The target is a cupin domain-containing protein from Brevundimonas.

Target sequence: MGGAIETFAALDHLVLLDAEGGAAPLLRSADAWRSVNRSPGGRVIGFSRPQTAEDLHPDKWEMHPAGDEFLHLIEGELEVVLDLPDGGPDAQTRLTLTQGGAVVVPCGVWHRLLLRRPSALMFVTPAGGTRMRPVDAGA

Starting minibinder sequence: MSALEKVLRELKEKGITNPFDVFMVMQRHGVGEEISSPSLHAPKKEMFDYLKMIAREAAEKKGEEGAYVELLRHLRELRAKASR

In silico complex, binder last:
């Protein structure tokens, strides 16, 4: 048995899940994100409360090559836009995520989150490897 | 002109203010050894703090303290203007 088990404020932390089954709460900071990005085989649990469309960076695609991403919408509403490889530019899949809903975004799939209402979500994201590109950079 | 100076020039010329766009500029100019961004779930202010950390490390490795100071000043200004 290690040190004392204590509760912590979920919104102020990232929880780094390492490849060996450990879970470490990290107070949010630049150093916490560096630890996340340098944890091969790990995942990060976090919480966000986007209030405006800009908070979800609607002009950018995101993709995680290291694994699947789990998103759970605690409250609000958002749209998940998926840029699927065989769908072409006009055939992007759009999924509505409402309160209590969840989605798994597969490894390698470019996606965007478009805010419909102020929301609260939990994400479980591969630690490190995140890629970004602008929406207007083509496919 | 150093990589840090090239970054600062591009940010100013293109009016780039979003810290995830700044990261992509830094990556294109080879500033830092990080190939991964923090998630887009990160608030802009946390992302700016990450960028400053990367820039500092790059400057220390290359001995470019003057160029870092100018970029740091610019990033601090952008961070101060960010709403979140």
């Amino acid at each position: 048995m290690g040190g004392a088990i204590e509760t912590f404020a979920a919104l102020d932390h990232l929880v780094l899940l390492d490849a060996e089954g450990g879970a470490a709460p990290l107070l949010r900071s630049a150093d916490a994100w560096r630890s996340v990005n340098r944890s091969p085989g790990g995942r990060v649990i976090g919480f966000s409360r986007p209030q405006t469309a800009e908070d979800l960076h609607p002009d950018k695609w995101e993709m995680h090559p290291a694994g699947d991403e789990f998103l759970h919408l605690i409250e609000g509403e958002l749209e998940v836009v998926l840029d699927l490889p065989d769908g072409g530019p006009d055939a992007q899949t759009r999924l509505t995520l409402t309160q209590g809903g969840a989605v798994v975004v597969p490894c390698g799939v470019w996606h965007r989150l478009l805010l419909r209402r102020p929301s609260a979500l939990m994400f479980v994201t591969p630690a490190g490897g995140t890629r970004m590109r602008p929406v207007d950079a083509g496919a | 002109m150093s990589a840090l100076e090239k970054v600062l020039r591009e940010l100013k010329e293109k009016g780039i203010t979003n810290p995830f766009d700044v990261f992509m500029v830094m990556q294109r100019h080879g500033v830092g050894e990080e190939i991964s961004s923090p998630s887009l779930h990160a608030p802009k202010k946390e992302m700016f703090d990450y960028l400053k950390m990367i820039a500092r490390e790059a400057a220390e490795k290359k001995g470019e303290e003057g160029a870092y100071v100018e970029l740091l000043r610019h990033l601090r200004e952008l961070r101060a203007k960010a709403s979140r």

All structures and outcomes here are computed predictions, plausible but untested by experiment.

## Variant 1: F20L + A42L

F20L + A42L underperforms the starting design in silico. Binder L20 still meets target H57, K60 and M132, and binder L42 still touches target W33. However, binder L40 loses target K60 and M132, suggesting that the new shapes disturb neighbouring packing.

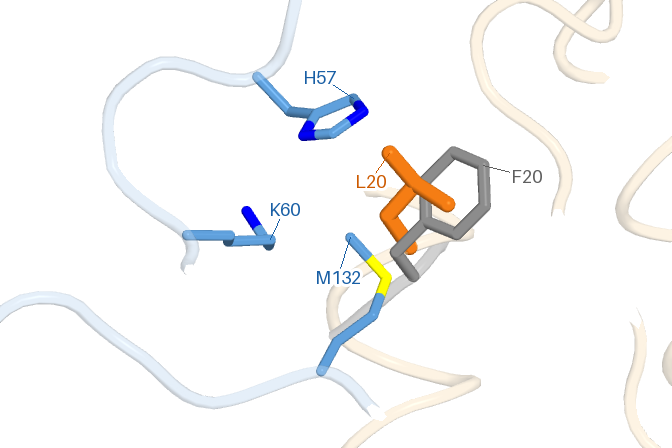
Binder mutation F20L, with the old side chain in gray, the new one in orange, and target H57, K60 and M132 in blue. Here and below, any dashes link polar atoms that lie close in one sampled model; the description keeps to bonds found in a majority of the models.

## Variant 2: N18T

N18T gives a predicted loss. The binder's loop asparagine only grazes target H57 and K60, and threonine makes no lasting contact. So small a difference does not readily explain the result.

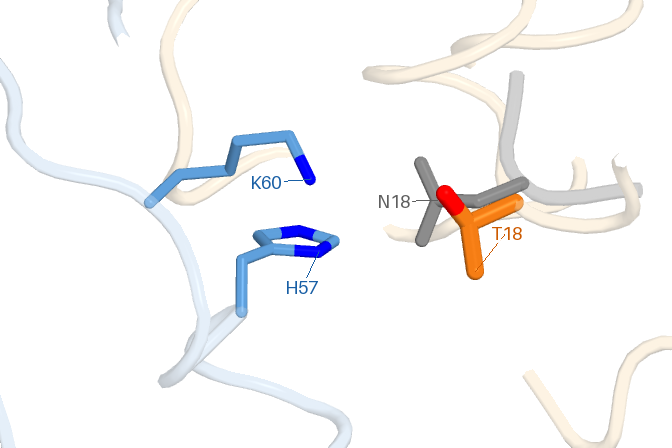
Binder mutation N18T with target H57 and K60.

## Variant 3: M53N

With M53N, the modelled interaction gets weaker. Methionine on binder helix 3 rests against target A30 and R34, whereas asparagine reaches only R34. A short, polar side chain probably covers this patch less well than a long, nonpolar one.

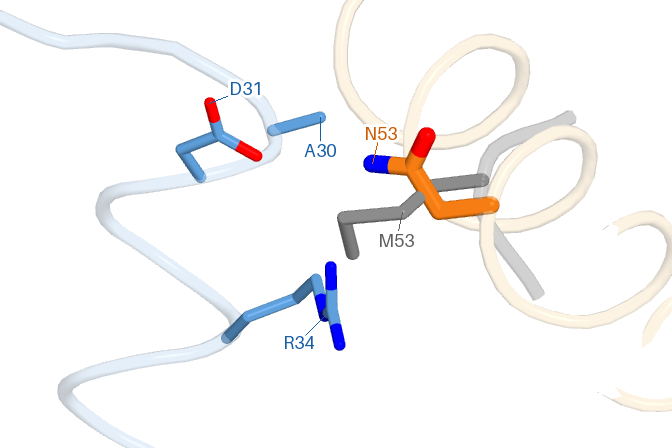
Binder mutation M53N with target A30, D31 and R34.

## Variant 4: S39D + L40V

S39D + L40V is predicted to bind more weakly. In the binder's central loop, D39 keeps target W33 and adds F123, while the shorter V40 loses target K60. Placing a charge among aromatic rings may be costly, as may trimming the leucine, but the effects cannot be separated.

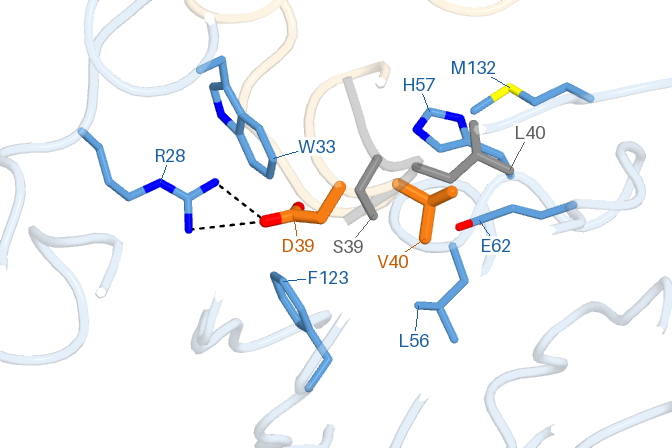
Binder mutations S39D + L40V with target W33, H57, E62, F123 and M132.

## Variant 5: K44R + E46N

K44R + E46N underperforms in silico. On binder helix 3, position 44 trades contact with target H57 for a hydrogen bond to the backbone of target E54. Binder E46 forms a salt bridge with target R28 and a hydrogen bond with target W33. The shorter, neutral asparagine keeps neither, which may help explain why the binder shifts.

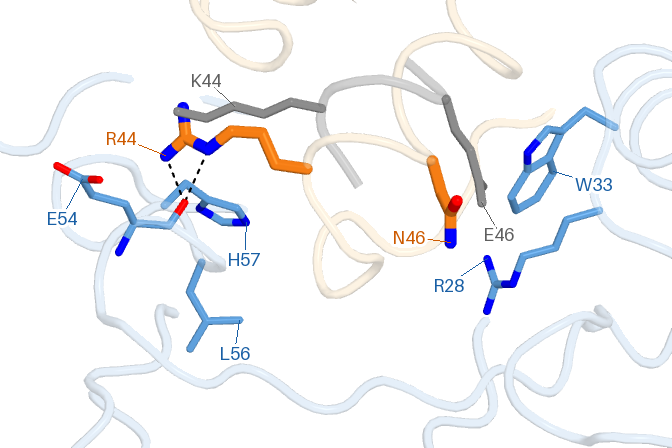
Binder mutations K44R + E46N with target R28, W33, E54 and H57.

## Variant 6: E46P

E46P brings a large predicted loss. The binder can no longer be placed reliably, so its new contacts are unknown. Proline cannot reproduce glutamate's bonds to target R28 and W33 and, lacking a backbone NH, may also distort binder helix 3.

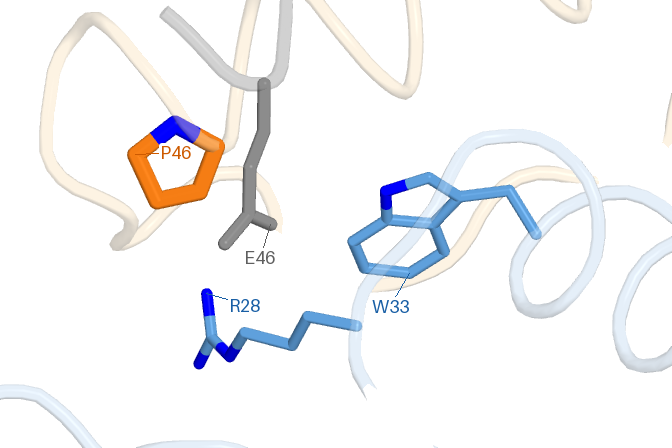
Binder mutation E46P with target R28 and W33.

## Variant 7: E34A + L40Y

The modelled interaction weakens with E34A + L40Y. Binder loop position 34, previously unengaged, gains a backbone hydrogen bond to target G129. Binder Y40 hydrogen-bonds to target E62, E69 and H111 and meets L113 and F123, but gives up leucine's contacts with target H57, K60 and M132. Burying polar groups strips away water, so the new bonds may not repay what is lost.

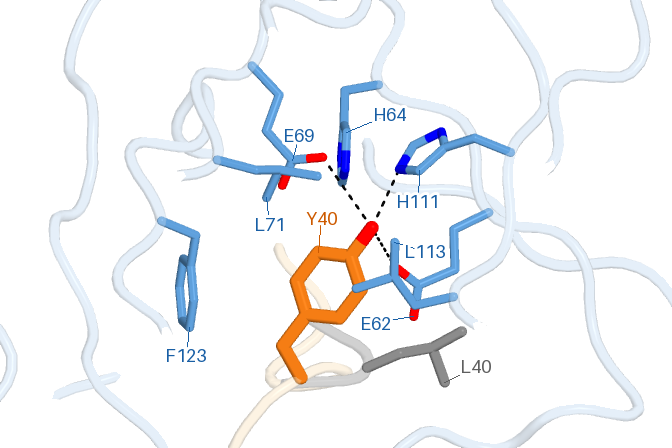
Binder mutation L40Y with target E62, E69, H111, L113 and F123.

## Variant 8: R76E + R84N

R76E + R84N outperforms the starting design in silico and becomes the current lead. Position 76, on binder helix 4, has no persistent target contact before or after. At the binder's C-terminus, arginine's salt bridge to target D55 and hydrogen bond to the target R49 backbone give way to a hydrogen bond with D55. These contacts do not explain the gain, and neither mutation can be credited alone.

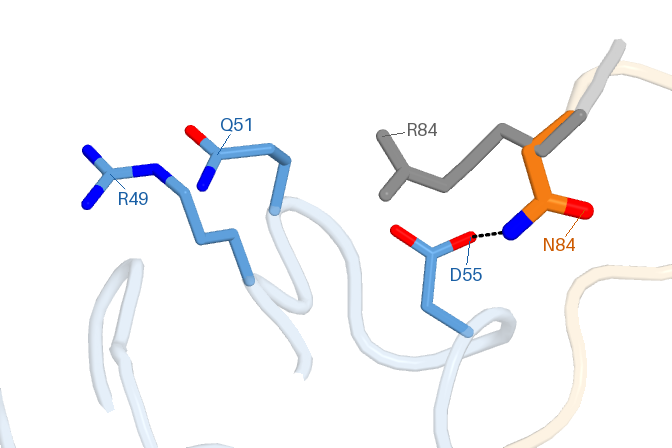
Binder mutation R84N with target R49, Q51 and D55.

## Variant 9: P38V + Y50G

P38V + Y50G is predicted to bind more weakly than the current lead. Both binder positions largely let go of target W33. Glycine also loses tyrosine's contacts with target A30 and R34 and its hydrogen bond to target N37, and the binder shifts. Lost ring packing is a plausible cause, and glycine may loosen helix 3 as well.

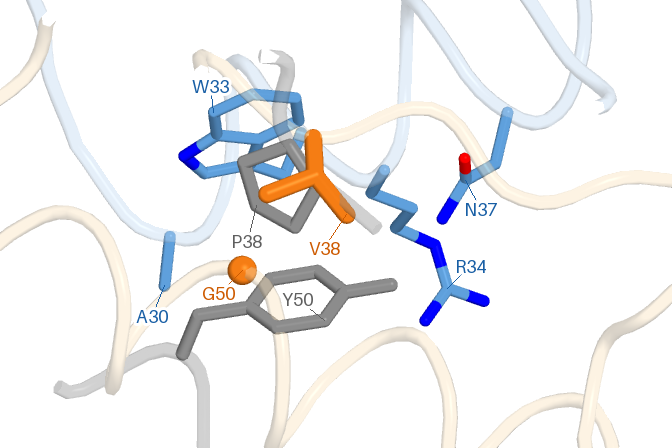
Binder mutations P38V + Y50G with target A30, W33, R34 and N37.

## Variant 10: S37N + K44N

S37N + K44N leaves predicted binding essentially unchanged and is not kept. Binder position 37 retains target M132 and adds T130, while binder position 44 loses a salt bridge to target E54 and most of its contact with H57. The changes may offset each other.

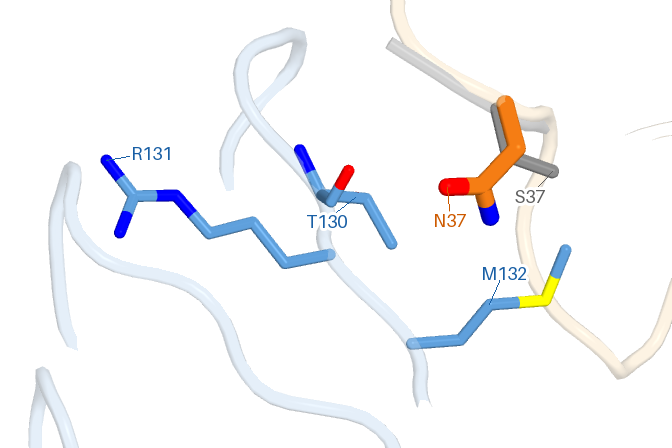
Binder mutation S37N with target T130, R131 and M132.

## Variant 11: F20H + S39M

F20H + S39M roughly ties the current lead in silico and is set aside. Binder H20 keeps target H57 but loses K60 and M132, and binder M39 lies against target W33 as serine does. New contacts from binder P38 to target V44 and T125 may compensate.

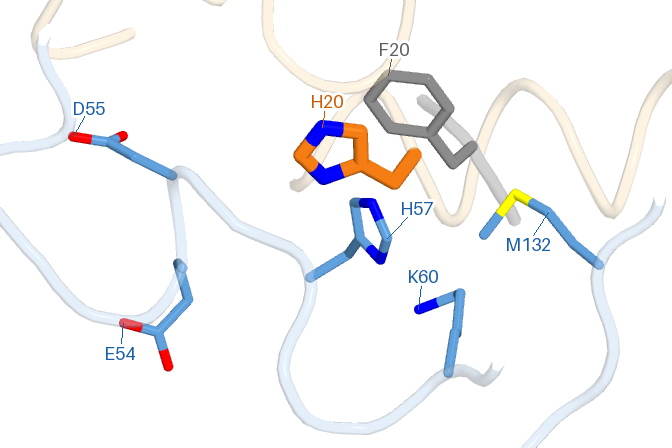
Binder mutation F20H with target H57, K60 and M132.

## Variant 12: S83D

S83D makes no clear predicted difference, so the current lead stands. The binder's serine has no stable target partner, and aspartate sits near the similarly charged target D55. Any repulsion may be softened by water or by mobility near the chain's end.

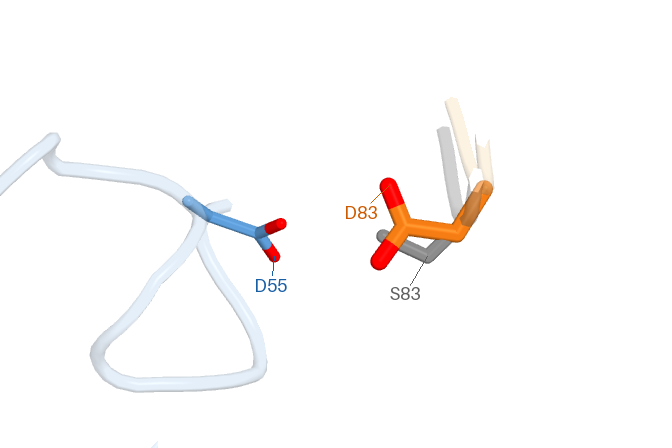
Binder mutation S83D with target D55.

## Variant 13: D21M + K44E

With D21M + K44E, the modelled interaction gets much weaker. On binder helix 2, methionine touches target K60 and P134 but cannot keep aspartate's salt bridge to K60. Reversing the charge at binder position 44 removes its bridge to target E54. Since variant 10 tolerates losing that bridge, the likelier causes are losing binder D21, adding an acid at 44, or both.

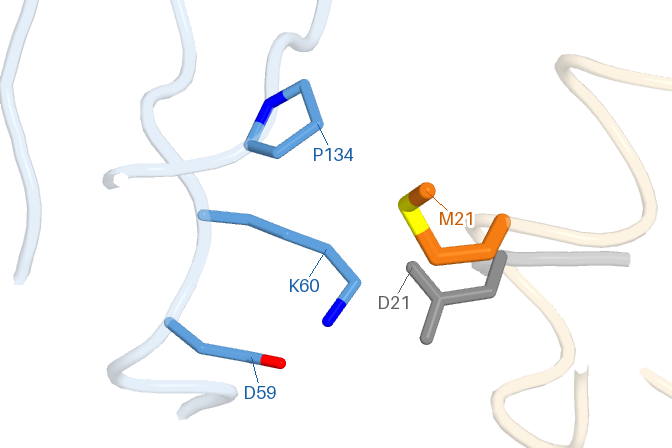
Binder mutation D21M with target D59, K60 and P134.

## Variant 14: M24S

M24S yields a predicted gain and joins the current lead. Methionine on binder helix 2 leans against target K60 and M132, whereas serine makes no sustained contact. Meanwhile, binder S37 gains a backbone hydrogen bond to target N37. Removing bulk may let the central loop settle more favourably, although the contacts do not establish this.

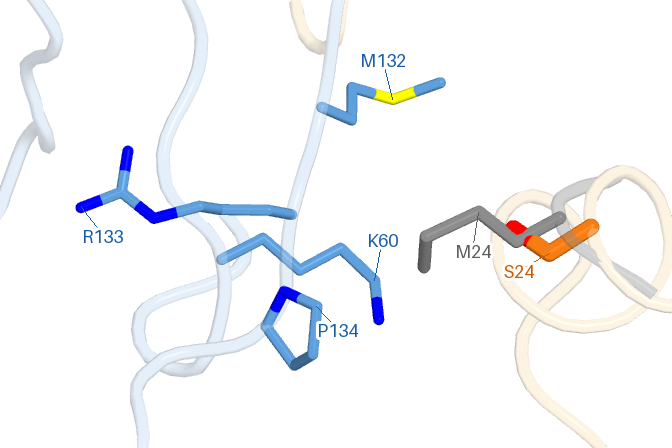
Binder mutation M24S with target K60, M132, R133 and P134.

## Variant 15: N84R

N84R performs about as well as the current lead in silico and is not adopted. Binder N84 here simply touches target D55, and arginine restores the salt bridge to it and the hydrogen bond to the target R49 backbone. The flat result hints that R76E mattered more in variant 8, though the background now includes M24S.

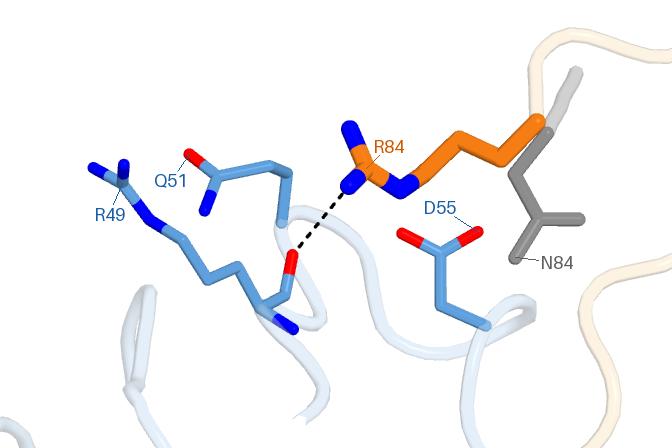
Binder mutation N84R with target R49, Q51 and D55.

## Variant 16: S37P + P43D

S37P + P43D is predicted to bind more tightly, and both mutations are kept. Binder P37 preserves the backbone hydrogen bond to target N37 and adds contact with T130, while binder D43 only brushes target R28, where proline sat closely. Binder S39 also gains contact with target W33 and a hydrogen bond to E62. Proline may stiffen the loop usefully and aspartate may attract target R28 from a distance, but neither is tested alone.

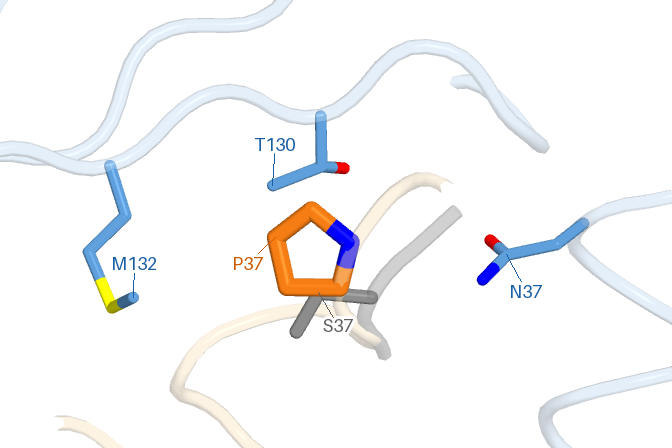
Binder mutation S37P with target N37, T130 and M132.

## What the predictions favor

The best design carries M24S + S37P + P43D + R76E + R84N. It far outperforms the start in silico, and its interface is predicted with confidence.

Final sequence: MSALEKVLRELKEKGITNPFDVFSVMQRHGVGEEISPPSLHADKKEMFDYLKMIAREAAEKKGEEGAYVELLRHLEELRAKASN

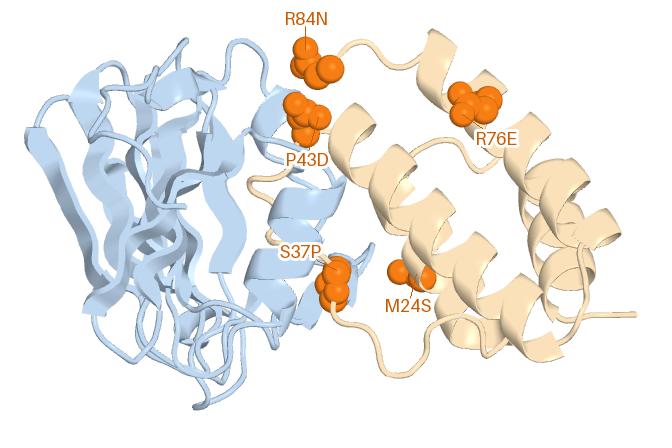
The final complex, with the target in pale blue, the binder in pale orange, and side chains that differ from the start as orange spheres.

The predictions favor an interface built around the binder's central loop and helix 3. Binder P38, S39, H41, A42 and the aromatic Y50 gather around target W33, and H41 hydrogen-bonds to target E69. Leucine suits binder position 40, spanning target H57, K60, E62 and M132. Glutamate at binder position 46 engages target R28 and W33, and a long, nonpolar side chain at 53 covers target A30 and R34.

On binder helix 2, the models favor a small residue at 24, alongside a ring at 20 against target H57 and probably an acid at 21 facing target K60. Proline at binder position 37 and aspartate at 43 are favored as a pair, while 83 and 84 appear tolerant.

The clearest things to avoid in the binder are proline at 46 and the combination D21M + K44E. The predictions also disfavor N18T and M53N and, on the evidence of paired mutations only, resizing L40 or stripping the rings from P38 and Y50.